# Design review: a minibinder for the eIF2D SUI1 domain

The target was the SUI1 domain of human eukaryotic translation initiation factor 2D.

Target sequence: IDITLAQRASNKKVTVVRNLEAYGLDPYSVAAILQQRCQASTTVNPAPGAKDSLQVQIQGNQVHHLGWLLLEEY

Starting binder sequence: SREEQIERALQRPEYAEDVRRLANAVRAVENGDVSALREARRALRALLEKLDARRRRRGGDEEDEEDLELAILITSLFFIALVRAKRLLNNQ

Folding the sequences together gives this model.
């Protein structure tokens, strides 16, 4: 699982989570939970350079939320 | 590498014990001890609480890059343990 923090614009950050499917997690389900818990814009789109793999993009720096979400949901 | 990230985290005294506990628990789950996931959860919670406390005290960007690296590391380690544990339960 690959978690990165990317810059979308000069003052905007995006948290990107890749490879959820390889670990048996549904990207759409994870995205829905993250959108609700973070109250942040969340999208699912194809991962660059990966065959049939999806990535979840969440507006802002949500790395800490992701850690807490994993504790609460799993 | 992941091992290098763990070694860097172990050099931070305020996190070293919990990072060691998390890494050991994750390794135990990878070796088939699914019950070690509970220890991994406990270690992750302790680390997240410490990171949240630092963020509140600082109120700014100081040392955010090192704390971000740590947050990414510990979250990734827990993902690994979750996946391995689920696969082990599904084989039983």
């Amino acid at each position: 699982i690959d978690i990165t923090l990317a810059q979308r614009a000069s003052n905007k950050k995006v948290t990107v989570v890749r490879n959820l499917e390889a670990y048996g997690l549904d990207p759409y389900s994870v995205a829905a939970i993250l959108q609700q818990r973070c109250q942040a814009s969340t999208t699912v789109n194809p991962a660059p350079g990966a065959k049939d793999s999806l990535q979840v993009q969440i507006q802002g720096n949500q790395v800490h939320h992701l850690g807490w979400l994993l504790l609460e949901e799993y | 590498s992941r091992e290098e990230q763990i070694e860097r985290a172990l050099q931070r005294p305020e996190y070293a014990e919990d990072v060691r506990r998390l890494a050991n628990a994750v390794r135990a789950v990878e070796n088939g001890d699914v019950s070690a996931l509970r220890e991994a959860r406990r270690a992750l919670r302790a680390l997240l609480e410490k990171l949240d406390a630092r963020r509140r005290r600082r109120g700014g960007d100081e040392e955010d890059e090192e704390d971000l690296e740590l947050a990414i590391l510990i979250t990734s380690l827990f993902f690994i343990a979750l996946v391995r544990a689920k696969r082990l339960l599904n084989n039983q």

All structures were computed models, and all binding outcomes were predictions rather than measurements.

## 1. L68E + V83F

In the binder's fourth helix, Leu68 touched target Leu5 and Val63, while Val83 lay against target Tyr23. Replacing both left predicted binding about the same, and the starting design stayed. Glu68 formed a salt bridge with target Lys13 and a hydrogen bond with Asn61, perhaps offsetting its lost Val63 contact. Phe83 still met Tyr23.

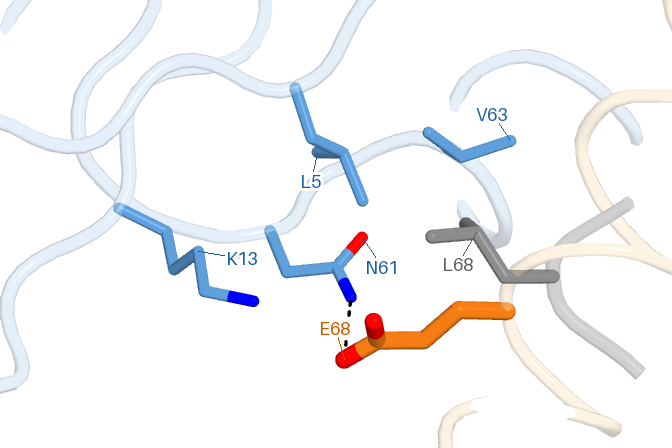
L68E beside target Leu5, Lys13, Asn61 and Val63, with the old side chain gray, the new one orange and target residues blue. These views use one predicted model apiece and draw its polar contacts as dashes; the text goes by what most predictions agree on, which may be fewer bonds.

## 2. D64S

Asp64, in a binder loop, had no lasting contact with the target. Serine was predicted to improve binding, making this the best design so far. Ser64 made no steady contact either, but binder Glu63 gained a hydrogen bond to target His64, and binder Ala71 settled against that histidine. The benefit may have come indirectly, through the loop's shape.

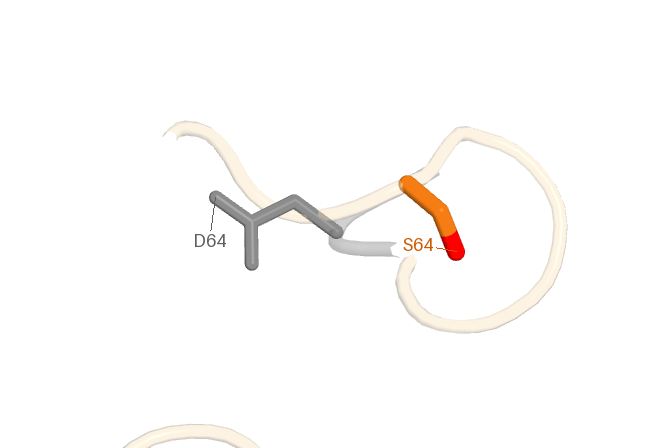
D64S, with no target residue near enough to be drawn.

## 3. L48Y

Leu48, in the binder's third helix, rested on target Gly67, Trp68 and Leu71. Tyrosine made little difference to predicted binding and was not kept. It hydrogen-bonded to the backbone of target Val63 and exchanged Leu71 for His64, apparently an even trade.

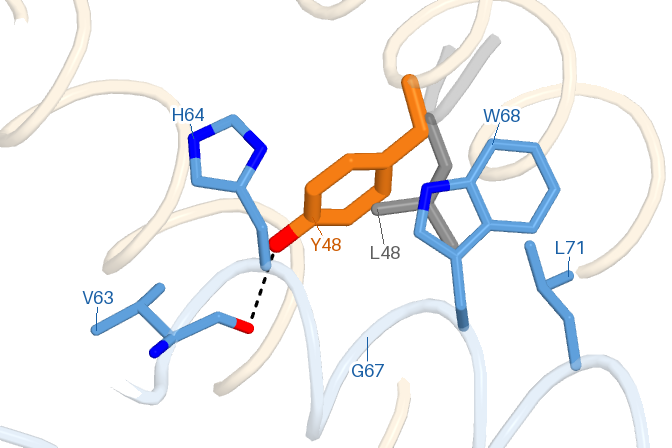
L48Y with target Val63, His64, Gly67, Trp68 and Leu71.

## 4. R55V + I72E

Binder Arg55, in the third helix, touched target His64, and Ile72, in the fourth, touched target Val63. This pair was predicted to improve binding greatly and joined D64S in the best design so far.

Val55 had no steady partner, whereas Glu72 lay along target Ile3, Thr4 and Val63 and hydrogen-bonded to the Leu5 backbone. Binder Arg2 also gained a hydrogen bond to the backbone of target Ile1 and a salt bridge with Asp2. A carboxylate suits an exposed backbone NH on a strand, making Glu72 a plausible cause, though neither replacement was tested alone.

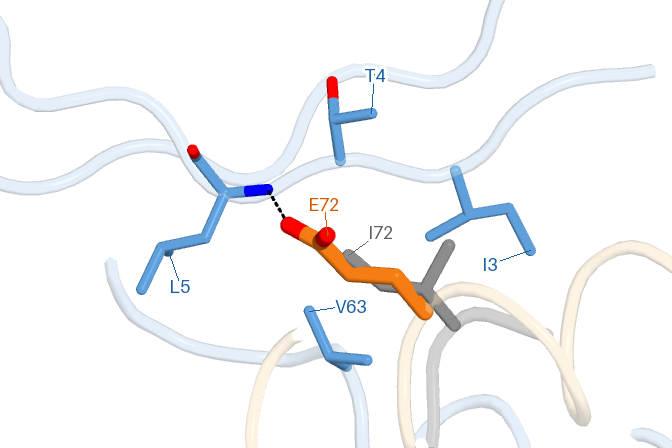
I72E with target Ile3, Thr4, Leu5 and Val63.

## 5. L44W + L68W

Binder Leu44, in the third helix, contacted target Leu71, and binder Leu68 contacted target Leu5. The two tryptophans were predicted to impair binding severely and were dropped. The binder could not be placed reliably on the target, so no new contacts could be read. Either ring, or both, may have been too bulky.

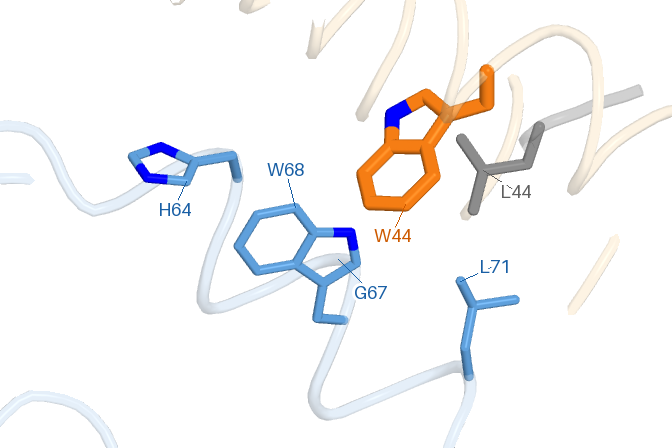
L44W with target His64, Gly67, Trp68 and Leu71.

## 6. T75I + K86E

On the binder's fourth helix, Thr75 touched target Ile3, while Lys86 formed a salt bridge with target Glu73 and leaned on Tyr74. Predicted binding hardly moved, and neither replacement was retained. Ile75 additionally reached target Val63, Leu66 and Gly67, and Glu86 exchanged the salt bridge for a hydrogen bond to Tyr74. Gains and losses may have cancelled.

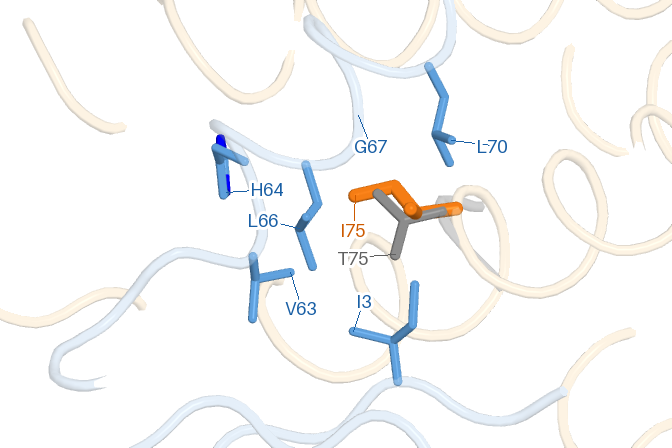
T75I among target Ile3, Val63, Leu66 and Gly67.

## 7. F79I

Phe79, in the binder's fourth helix, sat among target Ile1, Ile3, Leu20, Leu25 and Leu70. Isoleucine was predicted to impair binding greatly, so phenylalanine stayed. Ile79 gained target Tyr23 but lost Ile3, Leu20 and Leu25, and binder Arg2 lost its hold on target Ile1 and Asp2. The smaller, branched side chain probably could not fill this hydrophobic pocket.

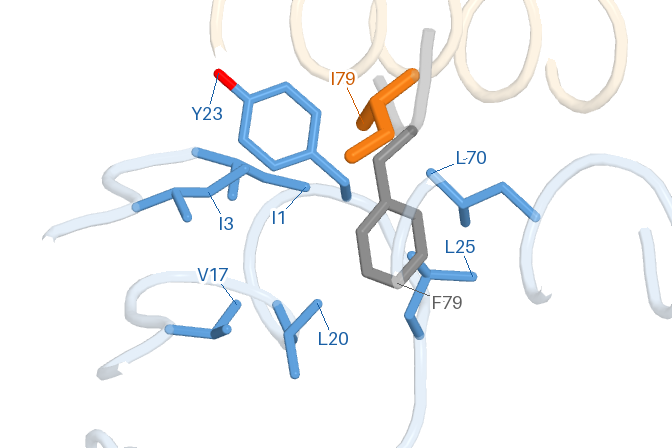
F79I among target Ile1, Ile3, Leu20, Tyr23, Leu25 and Leu70.

## 8. E49W

Glu49, in the binder's third helix, lay against target Trp68. With tryptophan there, predicted binding was essentially unchanged, and the variant was set aside. The new ring only grazed Trp68, suggesting that its extra surface went unused.

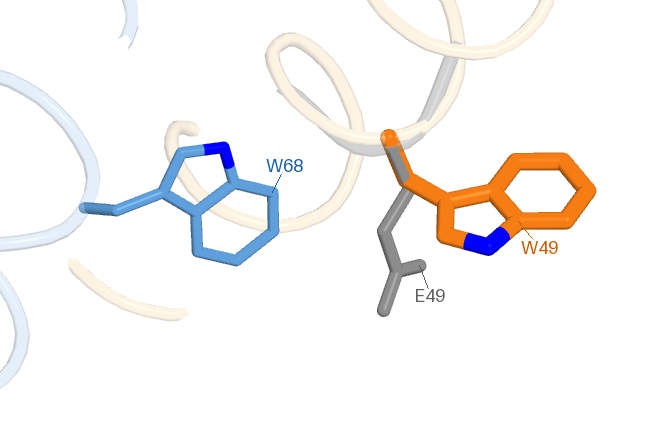
E49W beside target Trp68.

## 9. E49R + T75V

Binder Glu49 touched target Trp68, and binder Thr75 touched target Ile3. Together these replacements were predicted to improve binding slightly, and both entered the best design so far. Arg49 stayed against Trp68, Val75 added target Leu66 and Gly67, and binder Asp52 gained a hydrogen bond to target His64. Valine may suit this nonpolar patch, but the small gain could not be assigned to either replacement.

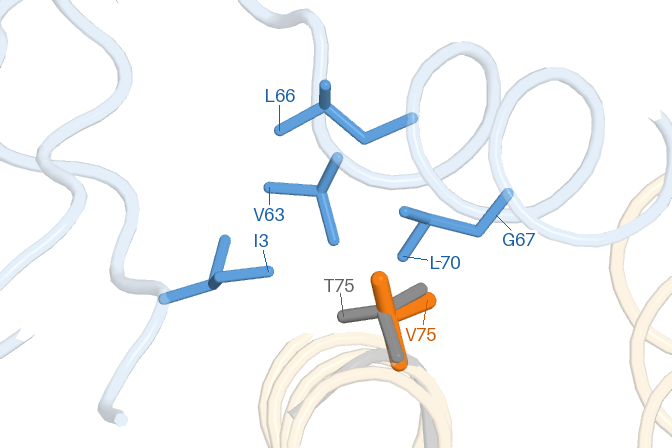
T75V among target Ile3, Leu66 and Gly67.

## 10. R42E + R49E

In the binder's third helix, Arg42 had no regular target partner, and Arg49 rested on target Trp68. Reversing both charges had little predicted effect on binding, and the arginines were kept. Glu42 remained unengaged and Glu49 still touched Trp68, so charge seemed unimportant at these positions.

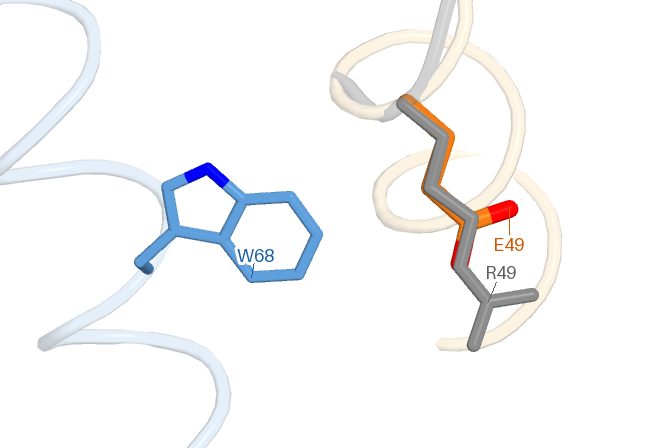
R49E beside target Trp68.

## 11. D52H + S76I

Binder Asp52, in the third helix, hydrogen-bonded to target His64 and Trp68, and Ser76, in the fourth, to the backbone of target Ile3. The variant was predicted to impair binding greatly and was discarded.

His52 touched both rings but bonded only to Trp68. Ile76, having no hydroxyl, lost the backbone bond and met target Ile1 instead. Binder Arg2 disengaged, and the salt bridge from binder Glu62 to target Lys13 disappeared. The lost polar contacts probably mattered, though each replacement's share was unknown.

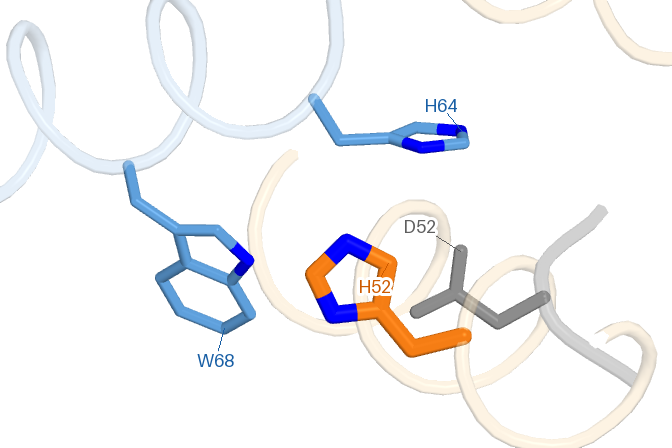
D52H with target His64 and Trp68.

## 12. V55T + S76W

Binder Val55 only brushed target His64, while Ser76 held its hydrogen bond to the backbone of target Ile3. These replacements were predicted to impair binding sharply and were not carried forward. Thr55 made no steady contact, Trp76 merely skimmed target Ile1 and Ile3, and binder Arg2 and Glu62 again lost their partners. Together with variant 11, this suggested that position 76 needs a small hydrogen-bonding side chain, although it was never changed alone.

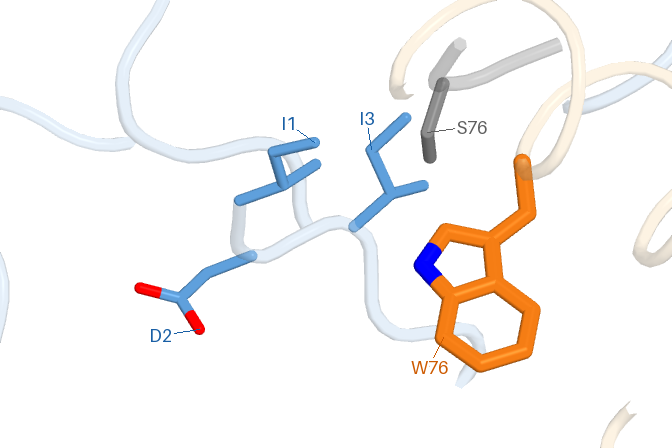
S76W with target Ile1, Asp2 and Ile3.

## 13. R45K + V75T

Binder Arg45, in the third helix, lay on target Trp68, and Val75 met target Ile3, Leu66 and Gly67. Predicted binding stayed about level, leaving the best design so far unchanged. Lys45 kept Trp68 and added target Leu71, while Thr75 retained valine's partners. Their similar branched shape may have mattered more at position 75 than their polarity.

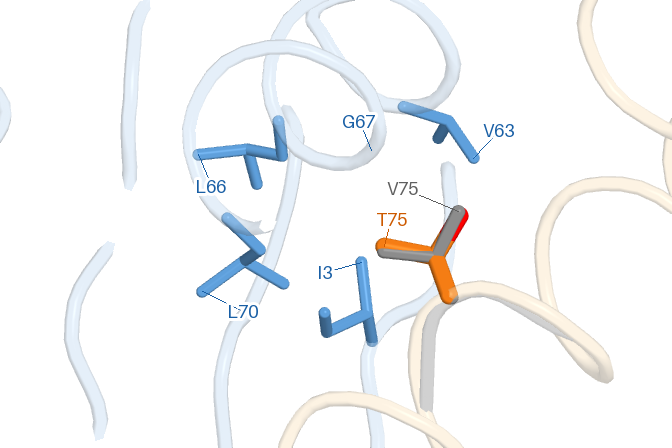
V75T among target Ile3, Leu66 and Gly67.

## 14. E62D + E72R

Glu62, in a binder loop, paired with target Lys13. Binder Glu72 touched target Ile3, Thr4 and Val63 and bonded to the Leu5 backbone. Replacing both was predicted to impair binding greatly, so the glutamates remained.

The shorter Asp62 scarcely reached target Ser10 and Lys13. Arg72 kept Val63 but bonded to the backbone of Ile3 instead of Leu5, and binder Arg2 disengaged. Arginine's side chain cannot accept a hydrogen bond as glutamate's does, a likely cost, but the lost Lys13 salt bridge may also have contributed.

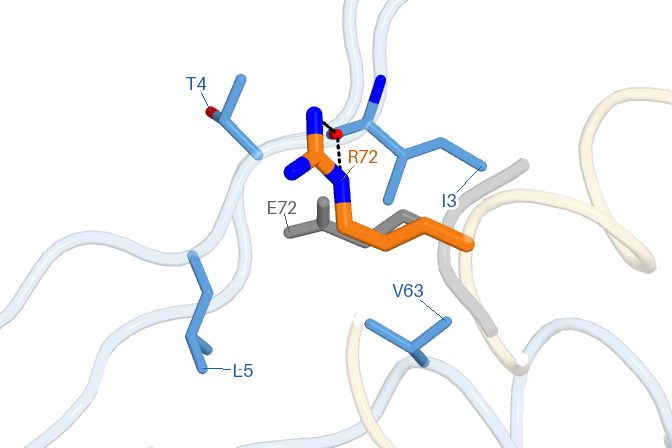
E72R with target Ile3, Thr4, Leu5 and Val63.

## 15. L51I

Leu51, in the binder's third helix, had only marginal contact with target His64. Isoleucine was predicted to impair binding and was not adopted. Ile51 sat more firmly against His64, but binder Asp52, Glu62 and Glu63 lost their polar links to target Trp68, Lys13 and His64, respectively. Branching nearer the backbone may have shifted the helix and loop, at a cost that new hydrogen bonds to target His64 and Asn61 did not repay.

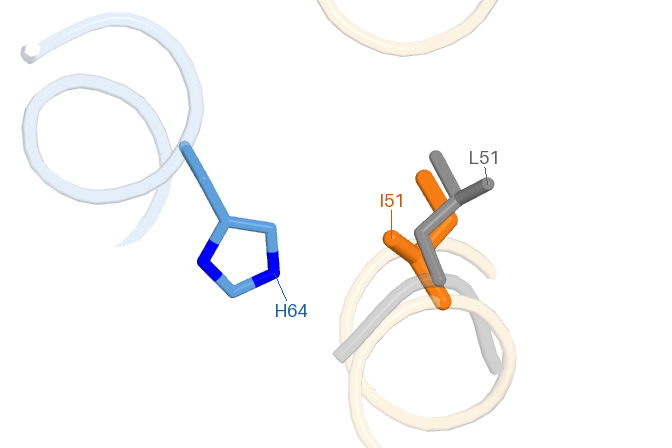
L51I beside target His64.

## The final design and what the predictions favored

The best design overall carried E49R + R55V + D64S + I72E + T75V. It was predicted to improve binding greatly over the start, and its interface was modelled with confidence.

Final binder sequence: SREEQIERALQRPEYAEDVRRLANAVRAVENGDVSALREARRALRALLRKLDARVRRRGGDEESEEDLELAELIVSLFFIALVRAKRLLNNQ

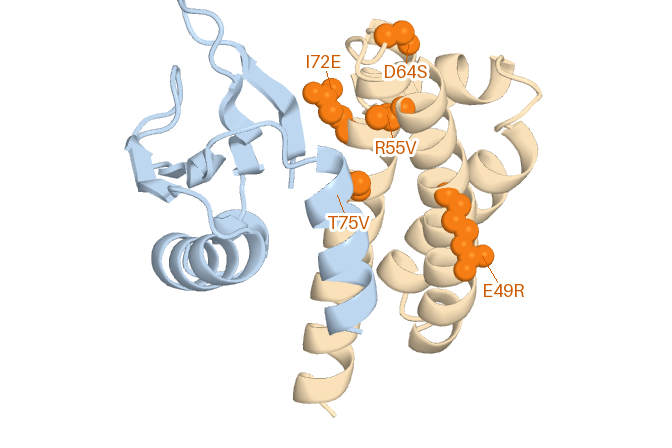
The final complex, with the target pale blue, the binder pale orange and side chains that differ from the start as orange spheres.

The predictions favored a hydrophobic center bordered by polar contacts. On the binder's fourth helix, this meant a large aromatic residue at 79 for the pocket around target Leu20 and Leu25, and probably a carboxylate at 72 and a small hydroxyl at 76 for the target strand's backbone. Binder Arg2's grip on target Ile1 and Asp2 appeared with the large gain and vanished in every large loss that had a readable interface.

Along the target helix bearing His64, Trp68 and Leu71, the favored binder kept Leu44, Leu51 and the hydrogen-bonding Asp52, with Glu62 and Ser64 in the following loop. Binder positions 48, 49 and 75 tolerated the alternatives tried. The predictions argued against shrinking Phe79 or putting isoleucine at 51 and, on the less certain evidence of paired replacements, against bulk at 76, arginine at 72, and tryptophans at both 44 and 68.